Side-chain replacements in a nanobody designed against a plasmid maintenance system killer protein

Target, the plasmid maintenance system killer protein from Oscillatoriales: MALIDNQGIIRQAARNLPDSLRFRFLEALAELETPECFAKKQFPKTNLRRVKGLSPAIYTANIDHRGSWQIHLQYHEGNLFLKRLIIGSQTGEKPESIDLISNLNEF

Starting nanobody, numbered sequentially along the chain: QVQLVESGGGLVQAGGSLRLSCAASGSSVSLYAMGWYRQAPGKQRELVAAITRTGFTEYADSVKGRFTLSRDNAKNTVYLQMNSLKPEDTAVYYCNVLVRPKYWGQGTQVTVSS

Predicted starting complex, target first:
């Protein structure tokens, strides 16, 4: 499994994230590229989980603790693709946390 | 499992420079996102510099522009070049993996005098 950025998300984050979140973004990337986290289904920094109701499946990972800044990902052919950066103090729906582990079985 | 040994610390006057080394064994350092941490007396250990597996780096605001993390895969070693050192940089410095760090070495003491 590899973490792939073919849409310039890392460059977009470098331009748009507050300076206070730049370590958090790097830590999020590190967690998402670490096979042990997927094997154990443990994502304490990103809370990686599936976004409900989307097809094809979209996953989200927190950058900050509160989840106001998130990365959307797609899983395809054994790889994770960075798809979208969610920026700013958005008041979107809370992700469903109860099913997180079961929603990651495909990894 | 990767084993990590820190070295290169010492006593230096303010404005001086040091290069810390983090020698890895048991596995290639290129397989891990890596970080340099420091702990001053009475304070919690804090991450000051980090690099992902693919080479993306970041630094704490307090050291940005003065510290540079590098990785030499041929020597299986991670470095922290510390320039323009300040008394506030005085701490024990540790290297570790960024994800699920479990074991900590002895670290290397850096002391910056006025």
């Amino acid at each position: 499994m590899a973490l792939i950025d073919n849409q310039g998300i890392i460059r977009q984050a470098a331009r748009n994230l507050p300076d206070s979140l730049r370590f958090r973004f790097l830590e999020a990337l590190a967690e998402l590229e670490t096979p042990e986290c997927f094997a154990k289904k443990q994502f304490p920094k990103t809370n990686l989980r599936r976004v409900k109701g989307l097809s094809p499946a979209i996953y989200t990972a927190n950058i900050d603790h509160r989840g106001s800044w998130q990365i959307h990902l797609q899983y395809h052919e054994g790889n994770l693709f960075l798809k979208r950066l969610i920026i700013g103090s958005q008041t979107g729906e809370k992700p469903e946390s109860i099913d997180l582990i079961s929603n990651l079985n495909e990894f | 499992q990767v084993q990590l040994v820190e070295s290169g610390g010492g006593l230096v006057q303010a404005g001086g420079s040091l290069r810390l080394s983090c020698a890895a064994s048991g596995s290639s350092v290129s397989l891990y996102a890596m970080g340099w941490y420091r702990q001053a007396p009475g304070k919690q250990r804090e991450l000051v510099a980090a690099i992902t597996r693919t080479g993306f780096t970041e630094y704490a605001d307090s050291v940005k522009g003065r510290f540079t993390l590098s990785r030499d895969n041929a020597k299986n070693t991670v470095y922290l070049q510390m320039n323009s050192l300040k008394p506030e940089d005085t701490a024990v410095y540790y290297c570790n993996v960024l994800v699920r760090p479990k074991y900590w070495g002895q670290g290397t003491q850096v002391t910056v005098s006025s």

All structures and binding changes described here are computational predictions, not laboratory measurements.

Design 1. T52Y in CDR2 with L98W in CDR3 is predicted to be severely damaging. In the parent, the starting nanobody, T52 rests on target L26 and L98 on target A30, a turn apart on one helix. The variant cannot be placed reliably, perhaps because one or both aromatic rings crowd this surface.

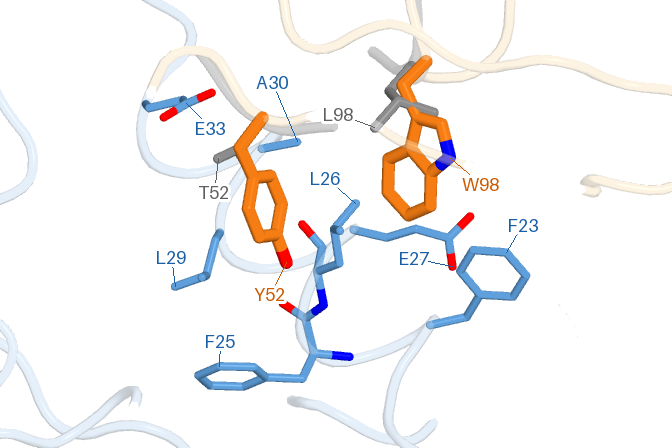
T52Y and L98W overlaid on the parent's pose near target L26 and A30, with old side chains gray, new ones orange and target residues blue. Here and below, any dashes link polar atoms that lie close in one sampled model; only those that persist from model to model count as bonds in the text.

Design 2. With R53P alone, predicted binding is greatly reduced. Parent R53, in CDR2, lies against target E33 and hydrogen-bonds to it through its backbone, whereas the variant has no dependable binding mode. Proline lacks a backbone NH and restricts the loop, either of which could undo this attachment.

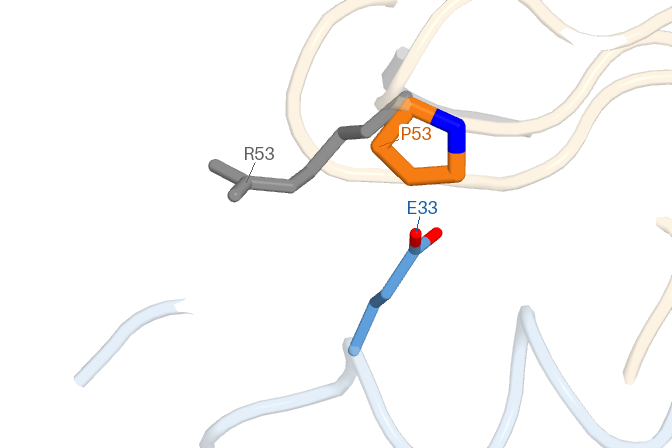
R53P beside target E33.

Design 3. The combination A33N, R53H and V99G is computed to be highly unfavorable. In the parent, CDR1 residue A33 meets target A30, R53 holds target E33, and CDR3 residue V99 covers target A30, E31 and T34. No convincing complex forms, and the loss cannot be assigned to any one replacement.

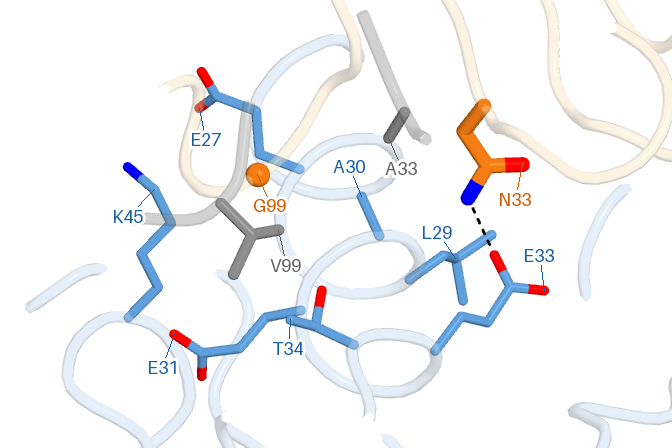
V99G and A33N near target A30, E31 and T34.

Design 4. A nanobody carrying Y59L and V99T is predicted to bind far more weakly. CDR2 position 59 grazes target F23 before and after, but T99 only brushes target A30, E31 and T34, where valine sat firmly. Exchanging a methyl for a hydroxyl plausibly spoils a nonpolar contact, although V99T is not tested alone.

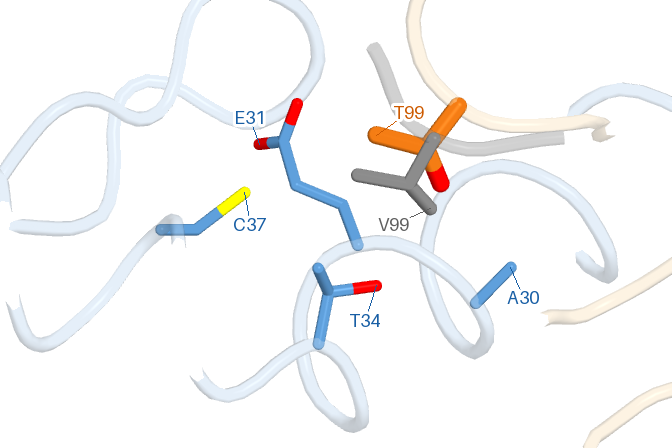
V99T with target A30, E31, T34 and C37.

Design 5. R53K, L98D and R100F together are expected to hurt badly. The pose becomes uncertain. Possible costs include a carboxylate where L98 met nonpolar target A30, and the removal of CDR3 residue R100, which forms a salt bridge with target E36 and a hydrogen bond with target Q42.

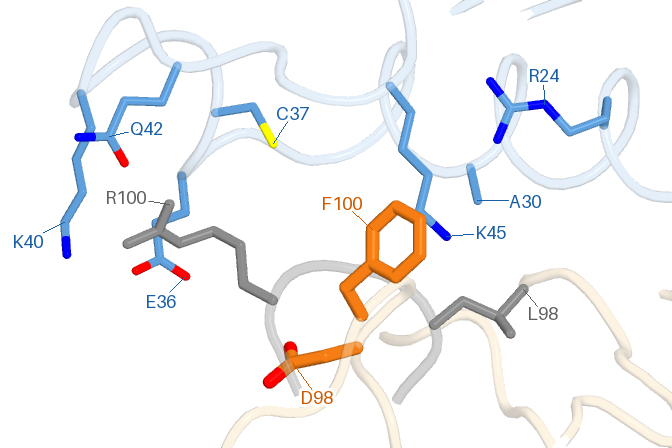
R100F and L98D overlaid on the parent's pose near target A30, E36 and Q42.

Design 6. Predicted binding falls sharply with I51F, R53D and T57S in CDR2. Parent I51 and T57 only skim target L26, and the variant finds no well-defined position. Aspartate at 53 might repel target E33, though the other replacements may contribute.

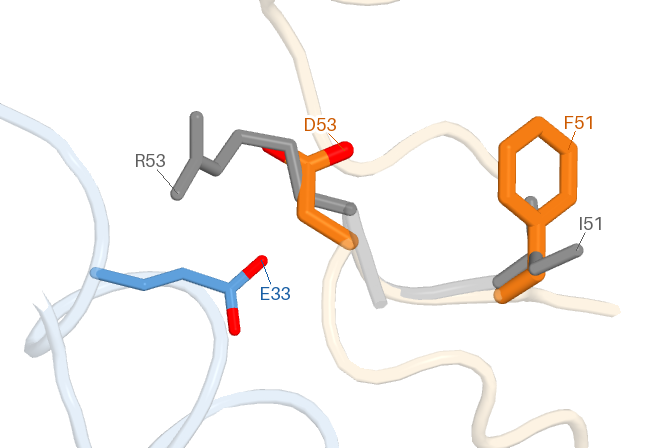
R53D and I51F with target E33.

Design 7. T57I is predicted to be advantageous. Threonine and isoleucine both make only glancing contact with target L26, so the contacts do not explain the gain. This design becomes the parent.

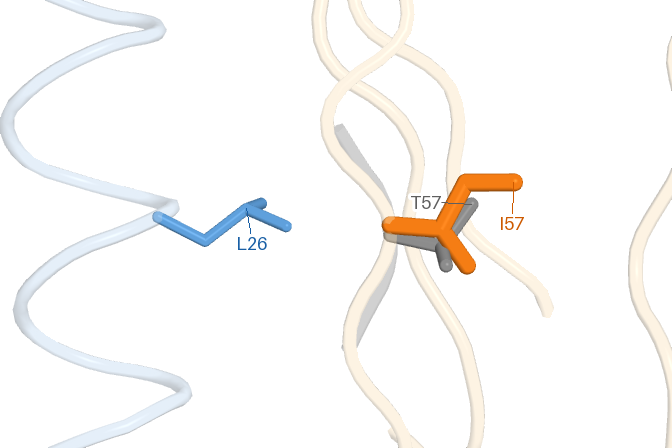
T57I near target L26.

Design 8. With T52L, T54L and R100L, the nanobody is predicted to bind more tightly. L52 extends from target L26 to L29 and A30, while binder F56 loses target L29. CDR2 position 54, formerly just grazing target E33, now hydrogen-bonds to it through the backbone and reaches target L3 on a strand. L100 lies against target E36 and C37, giving up the arginine's polar bonds but also its nearness to the like-charged target K40. Broader hydrophobic coverage probably helps, and all three replacements are carried forward.

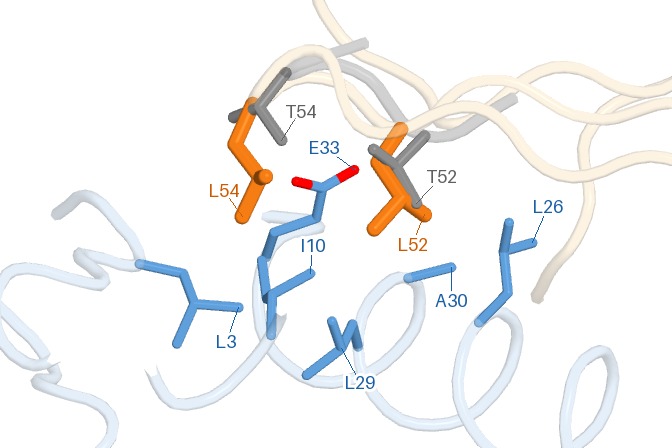
T52L and T54L among target L3, L26, L29, A30 and E33.

Design 9. R53P, L54D and E58P are computed to be strongly unfavorable. The parent's CDR2 meets target E33 and P35 through R53, target L3 through L54, and target R22 and F23 through E58. The variant has no credible pose, and given design 2, R53P alone could account for this.

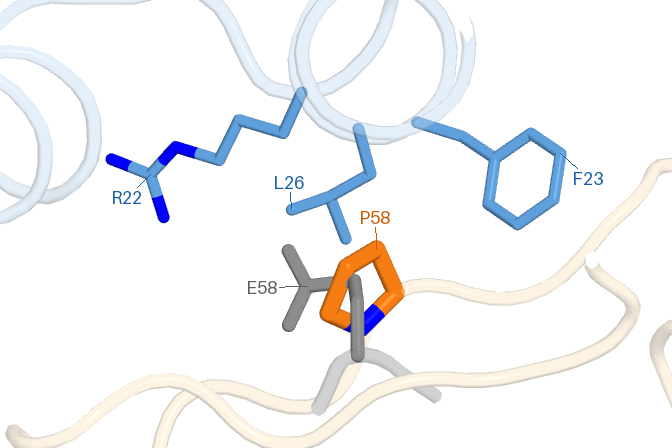
E58P near target R22, F23 and L26.

Design 10. Predicted binding is much reduced by L54Y, Y59F and L98I. Y54 loses both target L3 and the backbone bond to target E33. I98 keeps target A30 but trades L26 for E27, while F59 still only brushes target F23. Binder F56 also leaves target F25, suggesting a disturbed CDR2 fit.

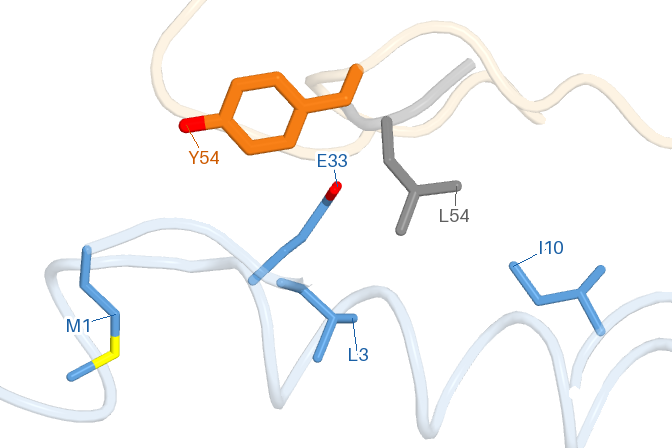
L54Y with target M1, L3, I10 and E33.

Design 11. Pairing L54Y with L100D is predicted to be very damaging. Y54 keeps the backbone bond to target E33 but again misses target L3, and binder F56 again leaves target F25. D100 no longer holds target E36 or C37, possibly because the glutamate repels it. Either replacement could be responsible.

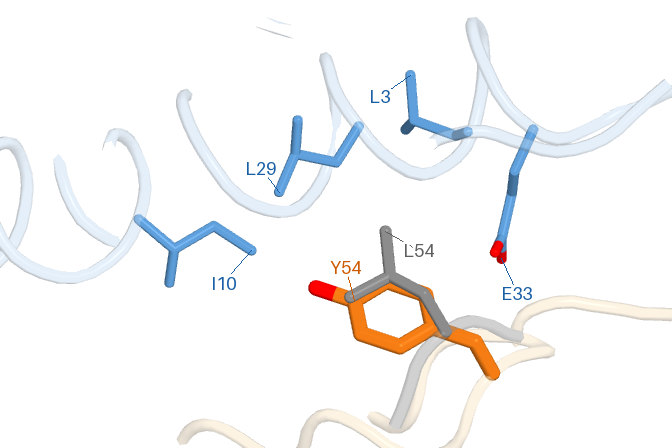
L54Y with target L3, I10, L29 and E33.

Design 12. V29I with L100P is expected to help. CDR1 position 29 has no lasting target contact as either residue, and P100 keeps target E36 while releasing C37. Binder Y32 now settles against target T34 and E36 and hydrogen-bonds to E36, although binder F56 and V99 lose packing against target F25 and T34, respectively. The replacements may shape the loops so that Y32 can engage, and both enter the parent.

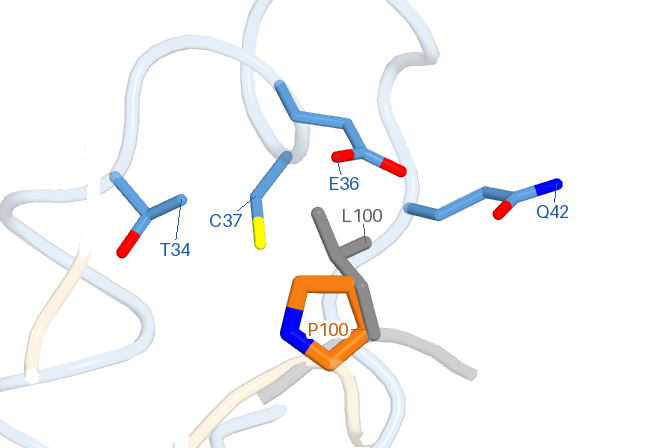
L100P near target T34, E36, C37 and Q42.

Design 13. The single replacement A33L is predicted to weaken binding drastically. The parent's alanine sits directly against target A30, and with leucine no trustworthy complex emerges. There is probably too little room for a large side chain.

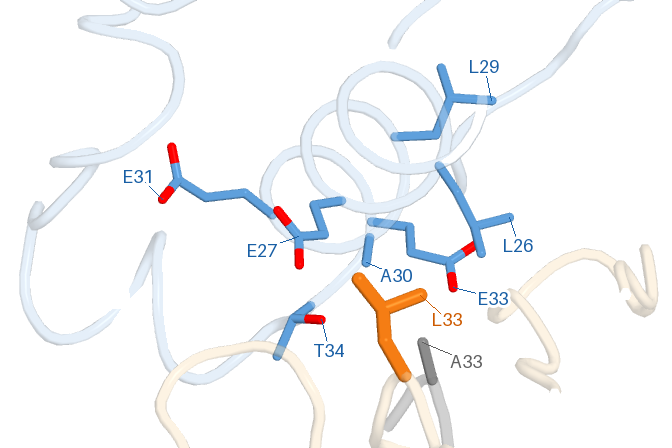
A33L overlaid on the parent's pose near target L29, A30 and E33.

Design 14. L31I in CDR1 is computed to be unfavorable. Leucine lightly touches target T34 and P35, whereas isoleucine makes no stable contact. Neighboring Y32 loses target T34 and E36, and added packing by binder F56 and V99 apparently does not compensate. Position 31 may matter mainly by positioning Y32.

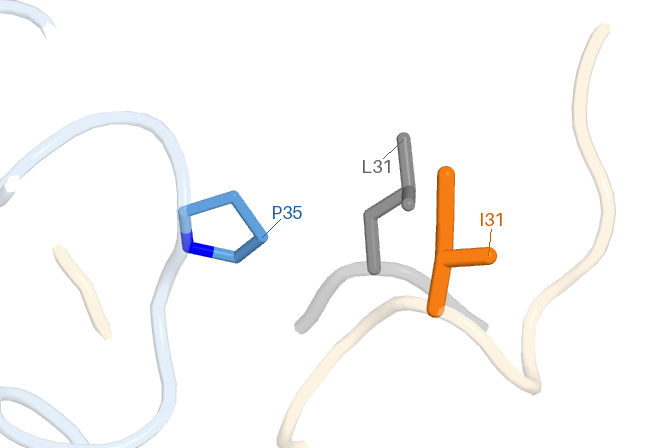
L31I near target P35.

Design 15. L52F is predicted to be tolerated. Phenylalanine retains target L26, L29 and A30 and adds E33, while binder F56 regains target L29. Binder Y32, A50 and E58, however, lose packing against target E36, L26 and F23, respectively. These changes seem to cancel, and the parent keeps leucine.

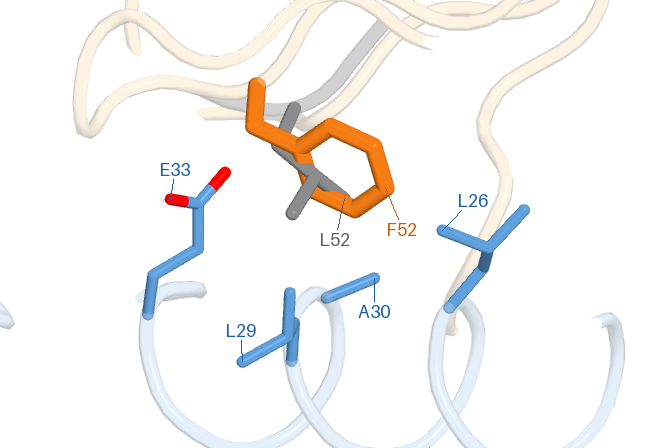
L52F with target L26, L29, A30 and E33.

Design 16. Predicted binding is essentially unchanged by Y59D. Both residues hydrogen-bond to target R22 through the backbone, which may explain why so different a side chain has little effect. Tyrosine is retained.

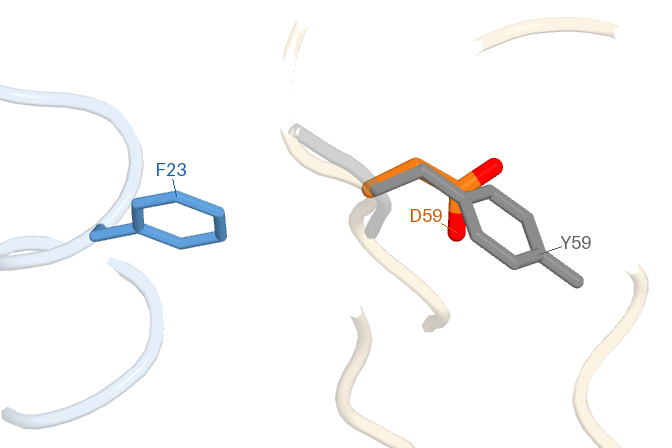
Y59D near target F23.

Design 17. The variant with L54I, V99P and P100L is predicted to bind more weakly. I54 keeps leucine's contacts and adds target I10, and L100 regains target C37. P99 packs against target T34 and C37 but loses E27, K45 and the backbone bond to T34. Binder Y32 also disengages from target T34 and E36, so the lost hydrogen bonds may outweigh the new packing.

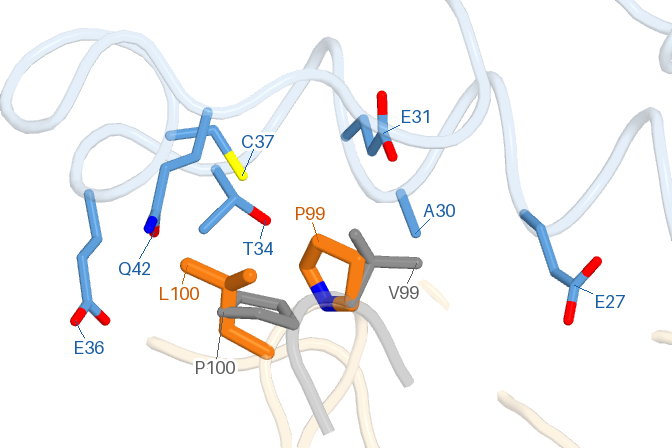
V99P and P100L near target E27, T34, E36 and C37.

Design 18. L31K with A33V is expected to hurt considerably. K31 makes no persistent contact, V33 touches target E33 as well as A30, and binder Y32 again loses target T34 and E36. Crowding at binder position 33 and the loss of L31 are both plausible causes, consistent with designs 13 and 14.

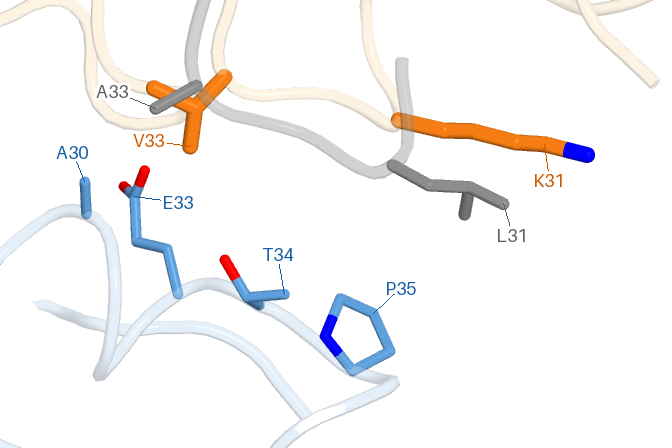
A33V and L31K near target A30, E33, T34 and P35.

Design 12 is the best overall. It carries V29I, T52L, T54L, T57I and R100P, has a confidently modelled interface, and is predicted to bind far more tightly than the starting nanobody.

Final sequence: QVQLVESGGGLVQAGGSLRLSCAASGSSISLYAMGWYRQAPGKQRELVAAILRLGFIEYADSVKGRFTLSRDNAKNTVYLQMNSLKPEDTAVYYCNVLVPPKYWGQGTQVTVSS

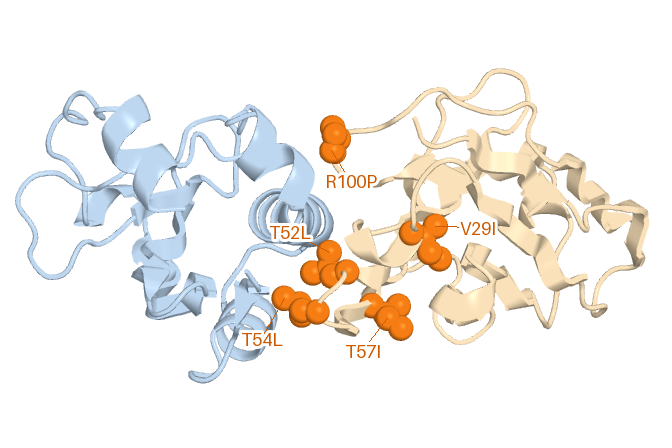
The final complex, with the target pale blue, the binder pale orange and side chains that differ from the start as orange spheres.

The predictions favor a close, largely hydrophobic fit along the target helix bearing F23, L26, L29 and A30. Binder L47, A50, L52, F56, L98 and V99 line this helix, with a small alanine at binder position 33 opposite target A30. Position 52 accepts leucine or phenylalanine. Leucine at 54 reaches target L3, and isoleucine at 57 is favored despite little direct contact.

Polar contacts flank this core. Binder E58 and D61 form salt bridges with target R22, binder R53 and L54 hydrogen-bond to target E33, and the backbone of binder V99 bonds to target T34. Binder Y32 and K102 engage target E36, with Y32 apparently supported by L31 and by the pairing of I29 with P100.

The predictions argue against enlarging binder A33, placing proline at 53 or replacing L31. On weaker evidence from combined replacements, they also disfavor tyrosine at 54, polar or very bulky residues at 98, substitutes for V99, and acidic side chains facing target E33 or E36.